Side-chain substitutions in a minibinder against a fungal proteinase inhibitor propeptide

The site on this proteinase inhibitor propeptide from Sphaerosporella brunnea posed a mixed chemical problem: aliphatic and aromatic side chains that favor burial lay beside polar and acidic groups that need water or a partner. The starting design was a 75-residue minibinder. Nothing was measured in the laboratory; all structures and outcomes were computed.

Target sequence: MKFPTLALALLAAAPSALATEKLYIVTFSNETPNSEVVAARDHLARNGCKITHEYTLIKGFAATCPEATMADYQVSAQSNKYKPTVEEDQVVTIWNGGSS

Starting binder: GPPLPPFDPKILSTEERKVFEAGLKALEESPEEAKEEIKEHKEIIKNIFKKIEGYKLGARINHFKILFLEVLEEQ

Predicted complex (target, then binder):
């Protein structure tokens, strides 16, 4: 029977001032119509993402987004015919070996 | 097959690590700055990506790799 709407309301209430912004790479398969890629880009831009680069060799873009914005997008995108692949920035530093 | 191993910075020389770090730092500023670093150090960066090809890369390094490939295609 039911998932309570409480979880949805809590996610919707997350304040932007507390949101952590991260770099994301959003990519699509070559079969994806360009209009779908543009729609995804525009949706994320309207919802607080900064689109930092639109790729030329592959269908996709890089964006800096609040974590909550990207999480909501990924949930809604699960039902899409053309599902995006989203990679989140992981803290990987080349100098970790020098952390003395 | 088995998952790719985590990236190991020890596979890069001191010069390669400096160039890679500078490129990733430039990427934090803008993709255009990252591309300028790539153009300046193209052969070194090409060798870096050959060495790390068998490792699991994070999104930031993959982003840099895609920009590197775009620079190569533009030339």
């Amino acid at each position: 029977m039911k998932f309570p709407t409480l979880a949805l309301a809590l996610l919707a209430a997350a304040p932007s001032a507390l949101a952590t912004e991260k770099l994301y790479i959003v990519t699509f398969s070559n079969e994806t119509p360009n209009s779908e890629v543009v729609a995804a880009r525009d949706h994320l831009a309207r919802n607080g993402c900064k689109i930092t680069h639109e790729y030329t060799l592959i269908k996709g873009f890089a964006a800096t987004c609040p974590e909550a914005t990207m999480a909501d997008y990924q949930v809604s995108a699960q039902s899409n015919k053309y599902k995006p692949t989203v990679e989140e920035d992981q803290v990987v530093t080349i100098w970790n070996g020098g952390s003395s | 097959g088995p998952p790719l191993p985590p990236f190991d910075p020890k596979i890069l020389s001191t010069e390669e690590r400096k160039v890679f770090e500078a490129g990733l730092k430039a990427l934090e500023e803008s993709p255009e700055e990252a591309k300028e670093e790539i153009k300046e150090h193209k052969e070194i960066i090409k060798n870096i990506f050959k060495k790390i090809e068998g490792y699991k890369l994070g999104a930031r390094i993959n982003h840099f790799k895609i920009l590197f490939l775009e620079v190569l295609e533009e030339q």

The binder's fourth helix lay across the target's Leu23, Ile25, His53 to Ile58 stretch, and acidic Glu87, Glu88 and Asp89. Each trial made substitutions in the best binder so far, termed the baseline.

1. In comparison to the baseline, the binder carrying Gly54 to Pro, Asn62 to Arg, His63 to Glu and Glu73 to Ala showed a predicted loss of affinity. No reliable pose emerged, and the variant was dropped. His63, in helix 4, had packed against target Leu23, Ile25, Tyr55 and Ala62 and hydrogen-bonded to Tyr55. A carboxylate probably suited this largely nonpolar patch poorly, although the other substitutions may have contributed.

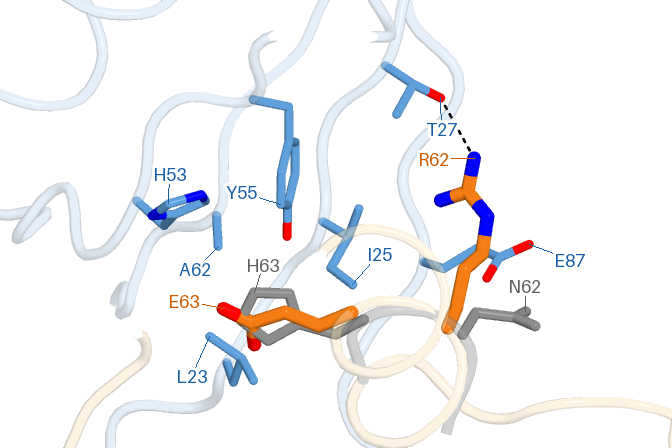
His63 to Glu and Asn62 to Arg near target Leu23, Ile25, Tyr55 and Glu87, with old side chains gray, new ones orange and target residues blue. These views use one predicted model apiece and draw its polar contacts as dashes; the text counts only contacts that most of the models share.

2. Incorporating Lys18 to Met and Glu70 to Lys was predicted to reduce affinity sharply, and neither was kept. The complex could not be modelled with confidence. Lys18 had no stable target contact, whereas Glu70, in helix 4, had hydrogen-bonded to target His53 and Thr56, including the Thr56 backbone. Lysine cannot accept hydrogen bonds as a carboxylate does, making this the likelier cause.

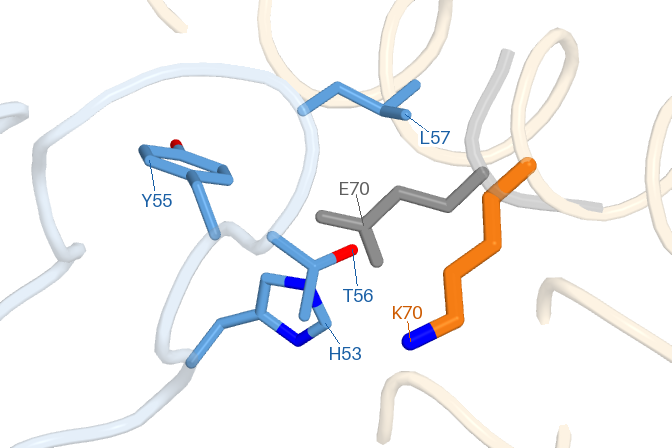
Glu70 to Lys beside target His53, Tyr55, Thr56 and Leu57.

3. Once the variant with Lys46 to Ser and Leu69 to Glu was considered, binding was expected to stay about level, so the baseline stood. Position 46, in helix 3, had no lasting target contact, and position 69 only grazed target Leu57 with either side chain. Binder Glu70 gained packing against target His53. The new charge at 69 was presumably tolerated because it lay at the rim.

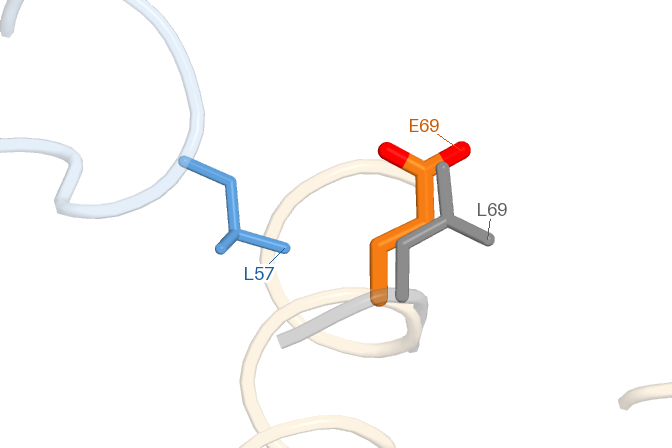
Leu69 to Glu near target Leu57.

4. Phe20 to Tyr and Ile66 to Leu: predicted binding improved, and this became the baseline. Neither aromatic residue at 20 engaged the target steadily. In helix 4, Leu66 kept isoleucine's packing against target Tyr55 and Ile58 and also reached Ile25, while binder Ala59 gained a backbone-to-backbone hydrogen bond with target Glu88. Leucine branches farther from the backbone and favors helices, which may have seated it better on this hydrophobic surface.

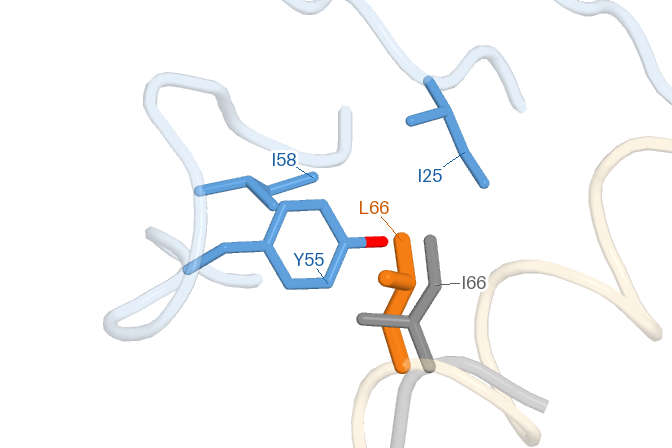
Ile66 to Leu among target Ile25, Tyr55 and Ile58.

5. Relative to the baseline, the binder carrying Tyr20 to Phe, Ala26 to Leu, Asn62 to Arg and Glu73 to Ala showed essentially no change in predicted affinity and was not kept. Arg62 replaced asparagine's hydrogen bond to target Glu87 with a salt bridge and packed against target Ile25. Phe20 reached target Ile94, Ala73 still met target Leu57, and Leu26 made no steady contact. However, the pose shifted, and binder Pro31, Ala59 and His63 lost packing against target His53, Asp89 and Ala62, respectively. Gains and losses may have cancelled.

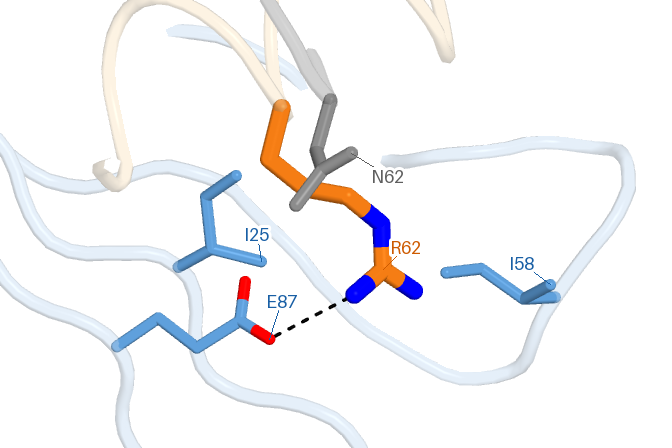
Asn62 to Arg beside target Ile25, Ile58 and Glu87.

6. Incorporating Gly58 to Asn and Asn62 to Arg was predicted to boost affinity, and both were carried forward. In the loop before helix 4, Gly58 had only brushed target Glu88; Asn58 hydrogen-bonded to the backbone of target Gln90. Arg62 again paired with target Glu87 and lay against Ile25, suggesting that its nonpolar stem and charged tip suited this boundary. The gain came despite binder Ala59 losing target Leu23 and the Glu88 backbone bond, and binder Leu66 losing target Ile25.

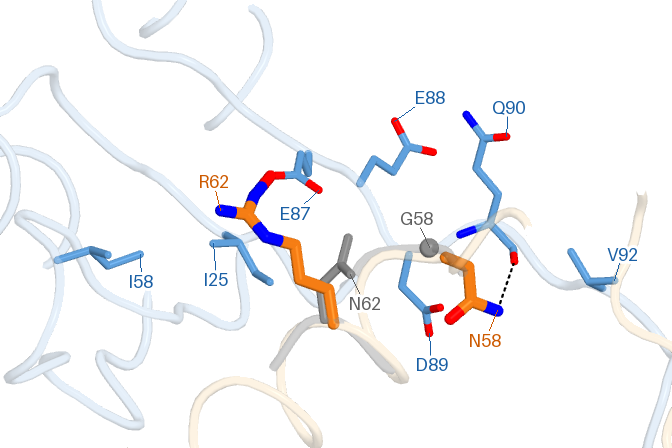
Asn62 to Arg and Gly58 to Asn near target Ile25, Glu87, Glu88 and Gln90.

7. With Lys35 to Glu, Asn58 to Ser, Ala59 to Pro and Leu66 to Asp, binding was expected to fall far below the baseline. The variant had no dependable pose and was discarded. Aspartate put a charge where Leu66 had covered target Tyr55 and Ile58, and proline constrained the backbone where Ala59 had fitted against target Ile25 and Glu87 to Asp89. Either could have been responsible, as could replacing the hydrogen-bonding Asn58; Lys35 had scarcely reached target His53.

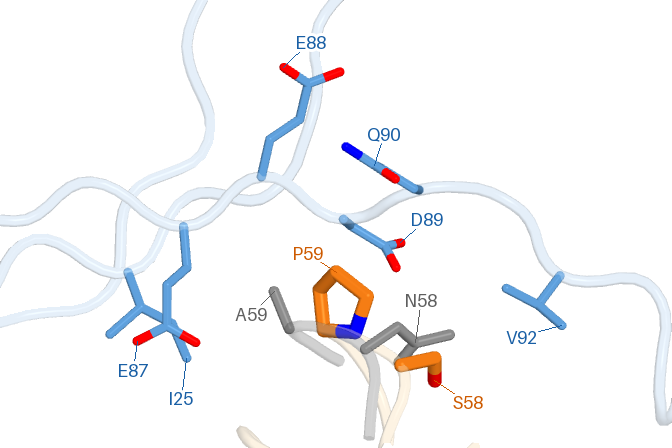
Ala59 to Pro and Asn58 to Ser, overlaid on the earlier pose, near target Ile25, Glu87, Glu88, Asp89 and Gln90.

8. Asn58 to Val and Glu70 to Trp: predicted binding deteriorated greatly, and the baseline was retained. No trustworthy pose was obtained. Valine lacked the amide with which Asn58 had bonded to target Gln90. Tryptophan put a bulky ring where Glu70 had bonded to target His53 and the Thr56 backbone, plausibly crowding the loop while leaving its polar groups unpaired.

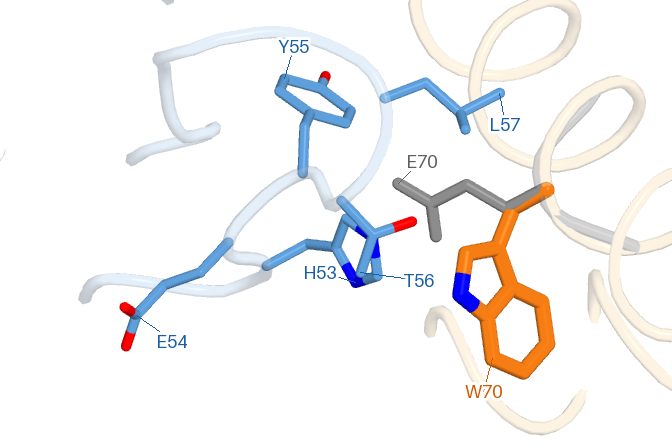
Glu70 to Trp, overlaid on the earlier pose, beside target His53, Tyr55, Thr56 and Leu57.

9. Compared with the baseline, the binder carrying Pro31 to Gln, Asn58 to Leu, Ala59 to Lys and Glu70 to Phe showed a large predicted loss of affinity. It lacked a credible pose and was dropped. Pro31, in helix 2, had rested on target His53, and the other replaced residues had also touched the target. Phenylalanine could not reproduce the Glu70 hydrogen bonds, and lysine may have been too large for the Ala59 site despite the nearby target acids.

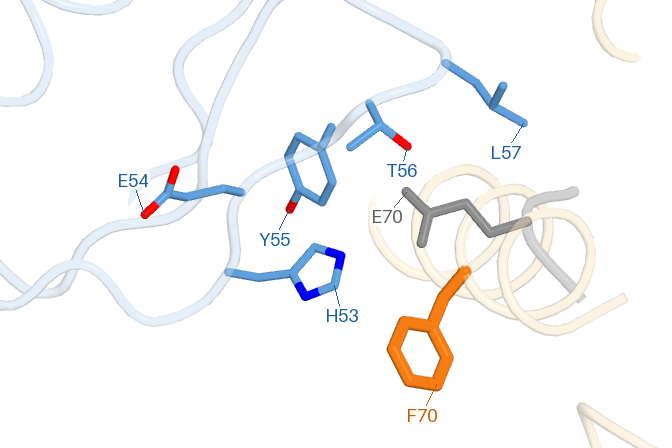
Glu70 to Phe beside target His53, Tyr55, Thr56 and Leu57.

10. Incorporating Lys35 to Arg and Arg62 to Leu was predicted to reduce affinity greatly, and neither was adopted. Leu62 still packed against target Ile25 and Glu87 but could not form the salt bridge, suggesting that packing alone was insufficient there. Arg35 lost lysine's marginal contact with target His53, and binder Glu70 stopped packing against target His53 and Thr56.

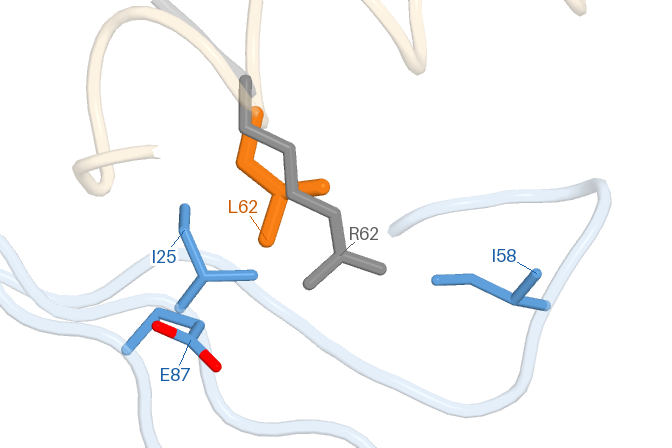
Arg62 to Leu near target Ile25, Ile58 and Glu87.

11. Once Glu37 to Val and Lys42 to Leu were introduced, binding was expected to increase, and the variant became the baseline. These positions, in helices 2 and 3, had no steady target contact before or after. Elsewhere, binder His63 lost packing against target Leu23, and Glu70 against target Tyr55. The contacts did not explain the gain; an effect on the binder's own fold was possible.

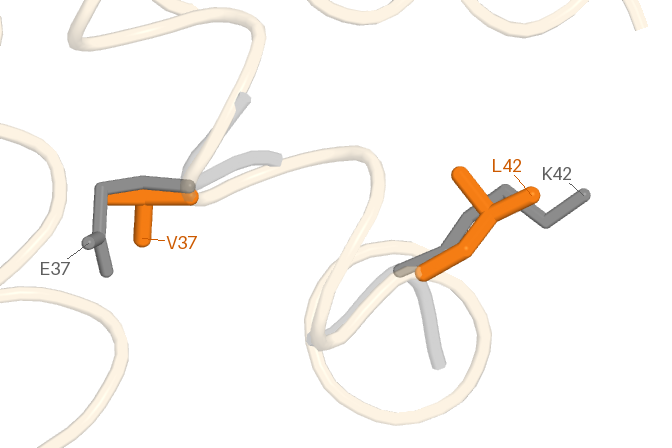
Glu37 to Val and Lys42 to Leu, with no target residue near enough to be drawn.

12. Ala59 to Pro, Arg60 to Lys, Glu70 to Arg and Glu73 to Pro: predicted binding deteriorated severely, and all were discarded. The binder could not be placed with confidence. Arg70 reversed the charge facing target His53 and Thr56, while Pro73, where glutamate had met target Leu57, risked distorting helix 4. Ala59 and Arg60, the latter a salt-bridge partner of target Asp89, changed simultaneously, so no single cause could be assigned.

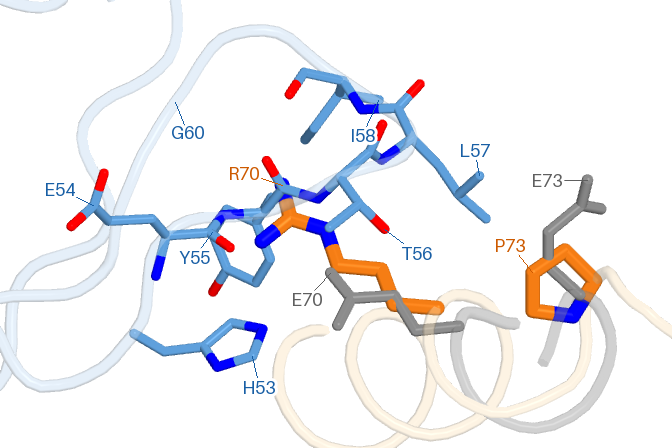
Glu70 to Arg and Glu73 to Pro, overlaid on the earlier pose, near target His53, Tyr55, Thr56 and Leu57.

13. In comparison to the baseline, the binder carrying Ile52 to Val, Leu57 to Val, Asn58 to Gly and Glu73 to Ala showed a predicted gain in affinity and was carried forward. Binder residues 52, 57 and 58 had no stable target contact in the baseline, Asn58 having lost its earlier bond. Val52 remained uninvolved, Val57 and Gly58 brushed target Gln90, Gly58 also grazed target Glu88, and Ala73 kept the packing on target Leu57. Binder Ala59 regained its backbone bond to target Glu88, and His63 regained target Leu23. The smaller loop residues may have let helix 4 settle more closely.

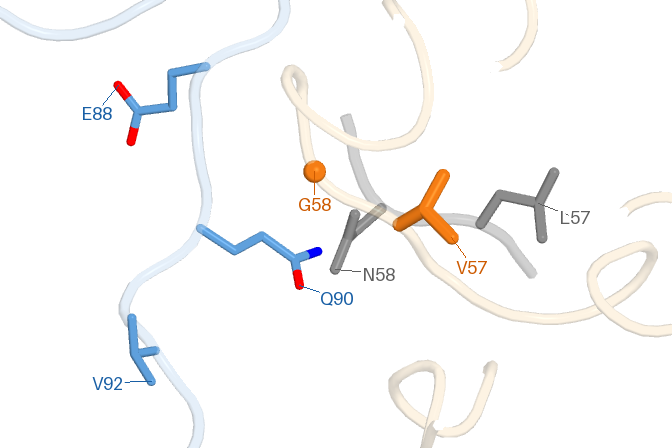
Asn58 to Gly and Leu57 to Val near target Glu88, Gln90 and Val92.

14. Incorporating Pro31 to Met and Ala59 to Glu was predicted to cut affinity steeply. The variant gave no reliable pose and was dropped. Ala59 had nestled against target Leu23, Ile25 and Glu87 to Asp89, so glutamate probably brought both crowding and repulsion from those acids. Replacing Pro31, which lay on target His53, may have added to the loss.

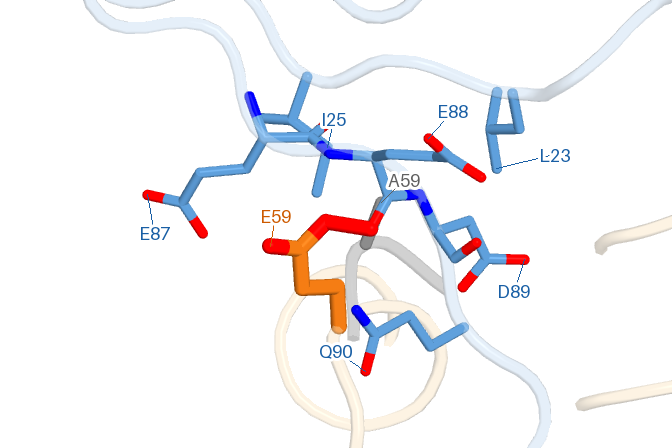
Ala59 to Glu among target Leu23, Ile25, Glu87, Glu88 and Asp89.

15. With Pro31 to Leu and Leu69 to Ile, binding was expected to decrease greatly, so the baseline stood. Leu31 still packed on target His53, and Ile69 still only skimmed target Leu57. Binder Pro6 gained contact with target Trp95, while Glu70 lost packing against target Thr56. These modest differences did not account for so large a loss.

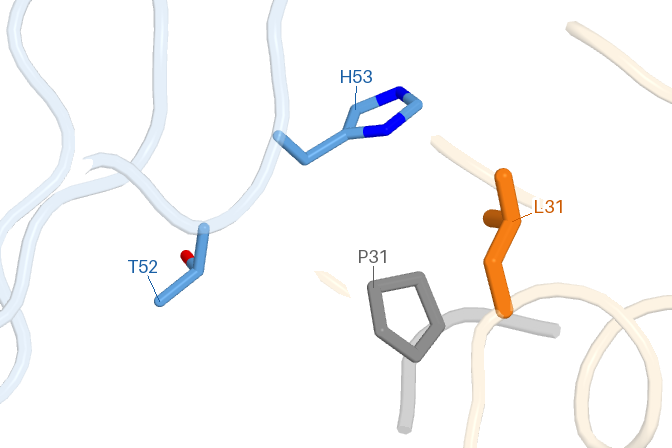
Pro31 to Leu beside target Thr52 and His53.

16. Val57 to Thr and Glu70 to Asn: predicted binding deteriorated sharply, and neither was kept. The pose became uncertain. Val57 had only lightly touched target Gln90, which pointed to position 70. Asparagine is polar but shorter and neutral, and probably could not maintain the bonds to target His53 and Thr56.

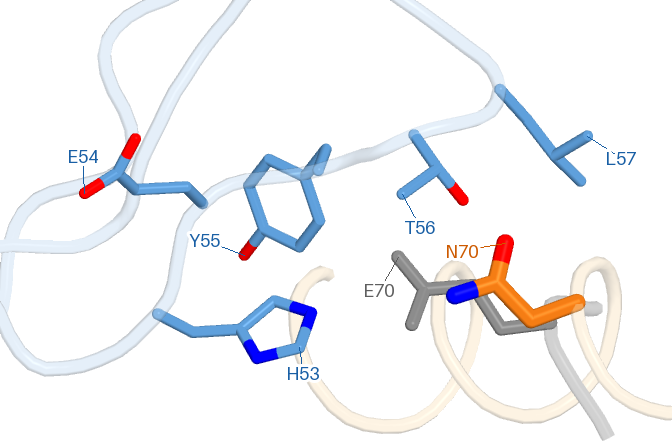
Glu70 to Asn near target His53, Tyr55, Thr56 and Leu57.

17. Against the baseline, the binder carrying Arg62 to Ala and Leu69 to Met showed a large predicted loss of affinity and was not adopted. Ala62 lost the salt bridge and the packing on target Ile25, barely reaching target Glu87; binder Ala59 also lost Ile25. Met69 remained marginal at target Leu57. As in trial 10, removing the arginine was the more plausible cause.

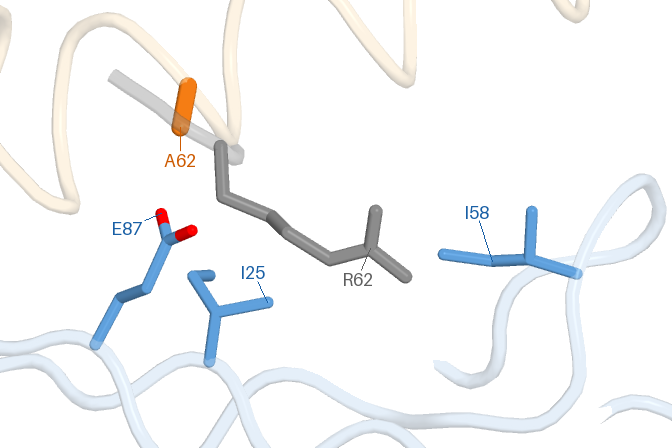
Arg62 to Ala near target Ile25, Ile58 and Glu87.

The best design was that of trial 13, which had a confidently modelled interface and was predicted to bind far better than the start. It carried Phe20 to Tyr, Glu37 to Val, Lys42 to Leu, Ile52 to Val, Leu57 to Val, Asn62 to Arg, Ile66 to Leu and Glu73 to Ala, with Gly58 restored.

Final binder: GPPLPPFDPKILSTEERKVYEAGLKALEESPEEAKEVIKEHLEIIKNIFKKVEGYKVGARIRHFKLLFLEVLAEQ

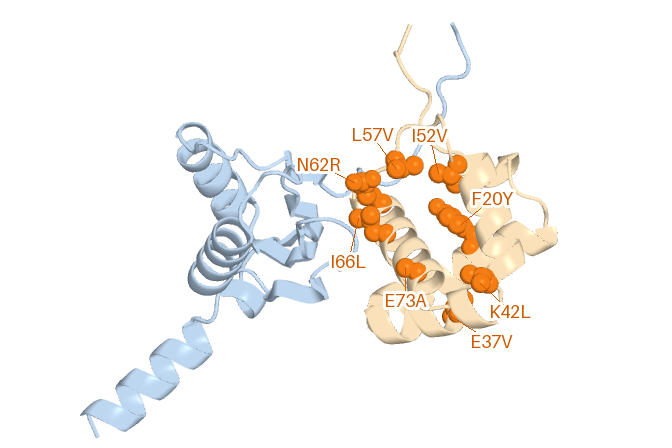
The final complex, with the target pale blue, the binder pale orange and side chains differing from the start as orange spheres.

Although no substitution was tested alone, the predictions favored a consistent arrangement along binder helix 4. At the acidic end, they favored a small Ala59 with its backbone bonded to target Glu88, Arg60 paired with target Asp89, and Arg62 covering target Ile25 while pairing with Glu87. In the middle, binder His63 packed on and hydrogen-bonded to target Tyr55, Leu66 covered target Tyr55 and Ile58, and Leu67 and Pro31 met target His53. At the far end, they favored glutamate at 70 to bond with target His53 and Thr56, while alanine sufficed at 73. Every variant that replaced Glu70, Ala59 or Pro31 was predicted to bind far worse. The predictions also argued against acids at binder positions 63 and 66 and against exchanging Arg62 for a nonpolar side chain.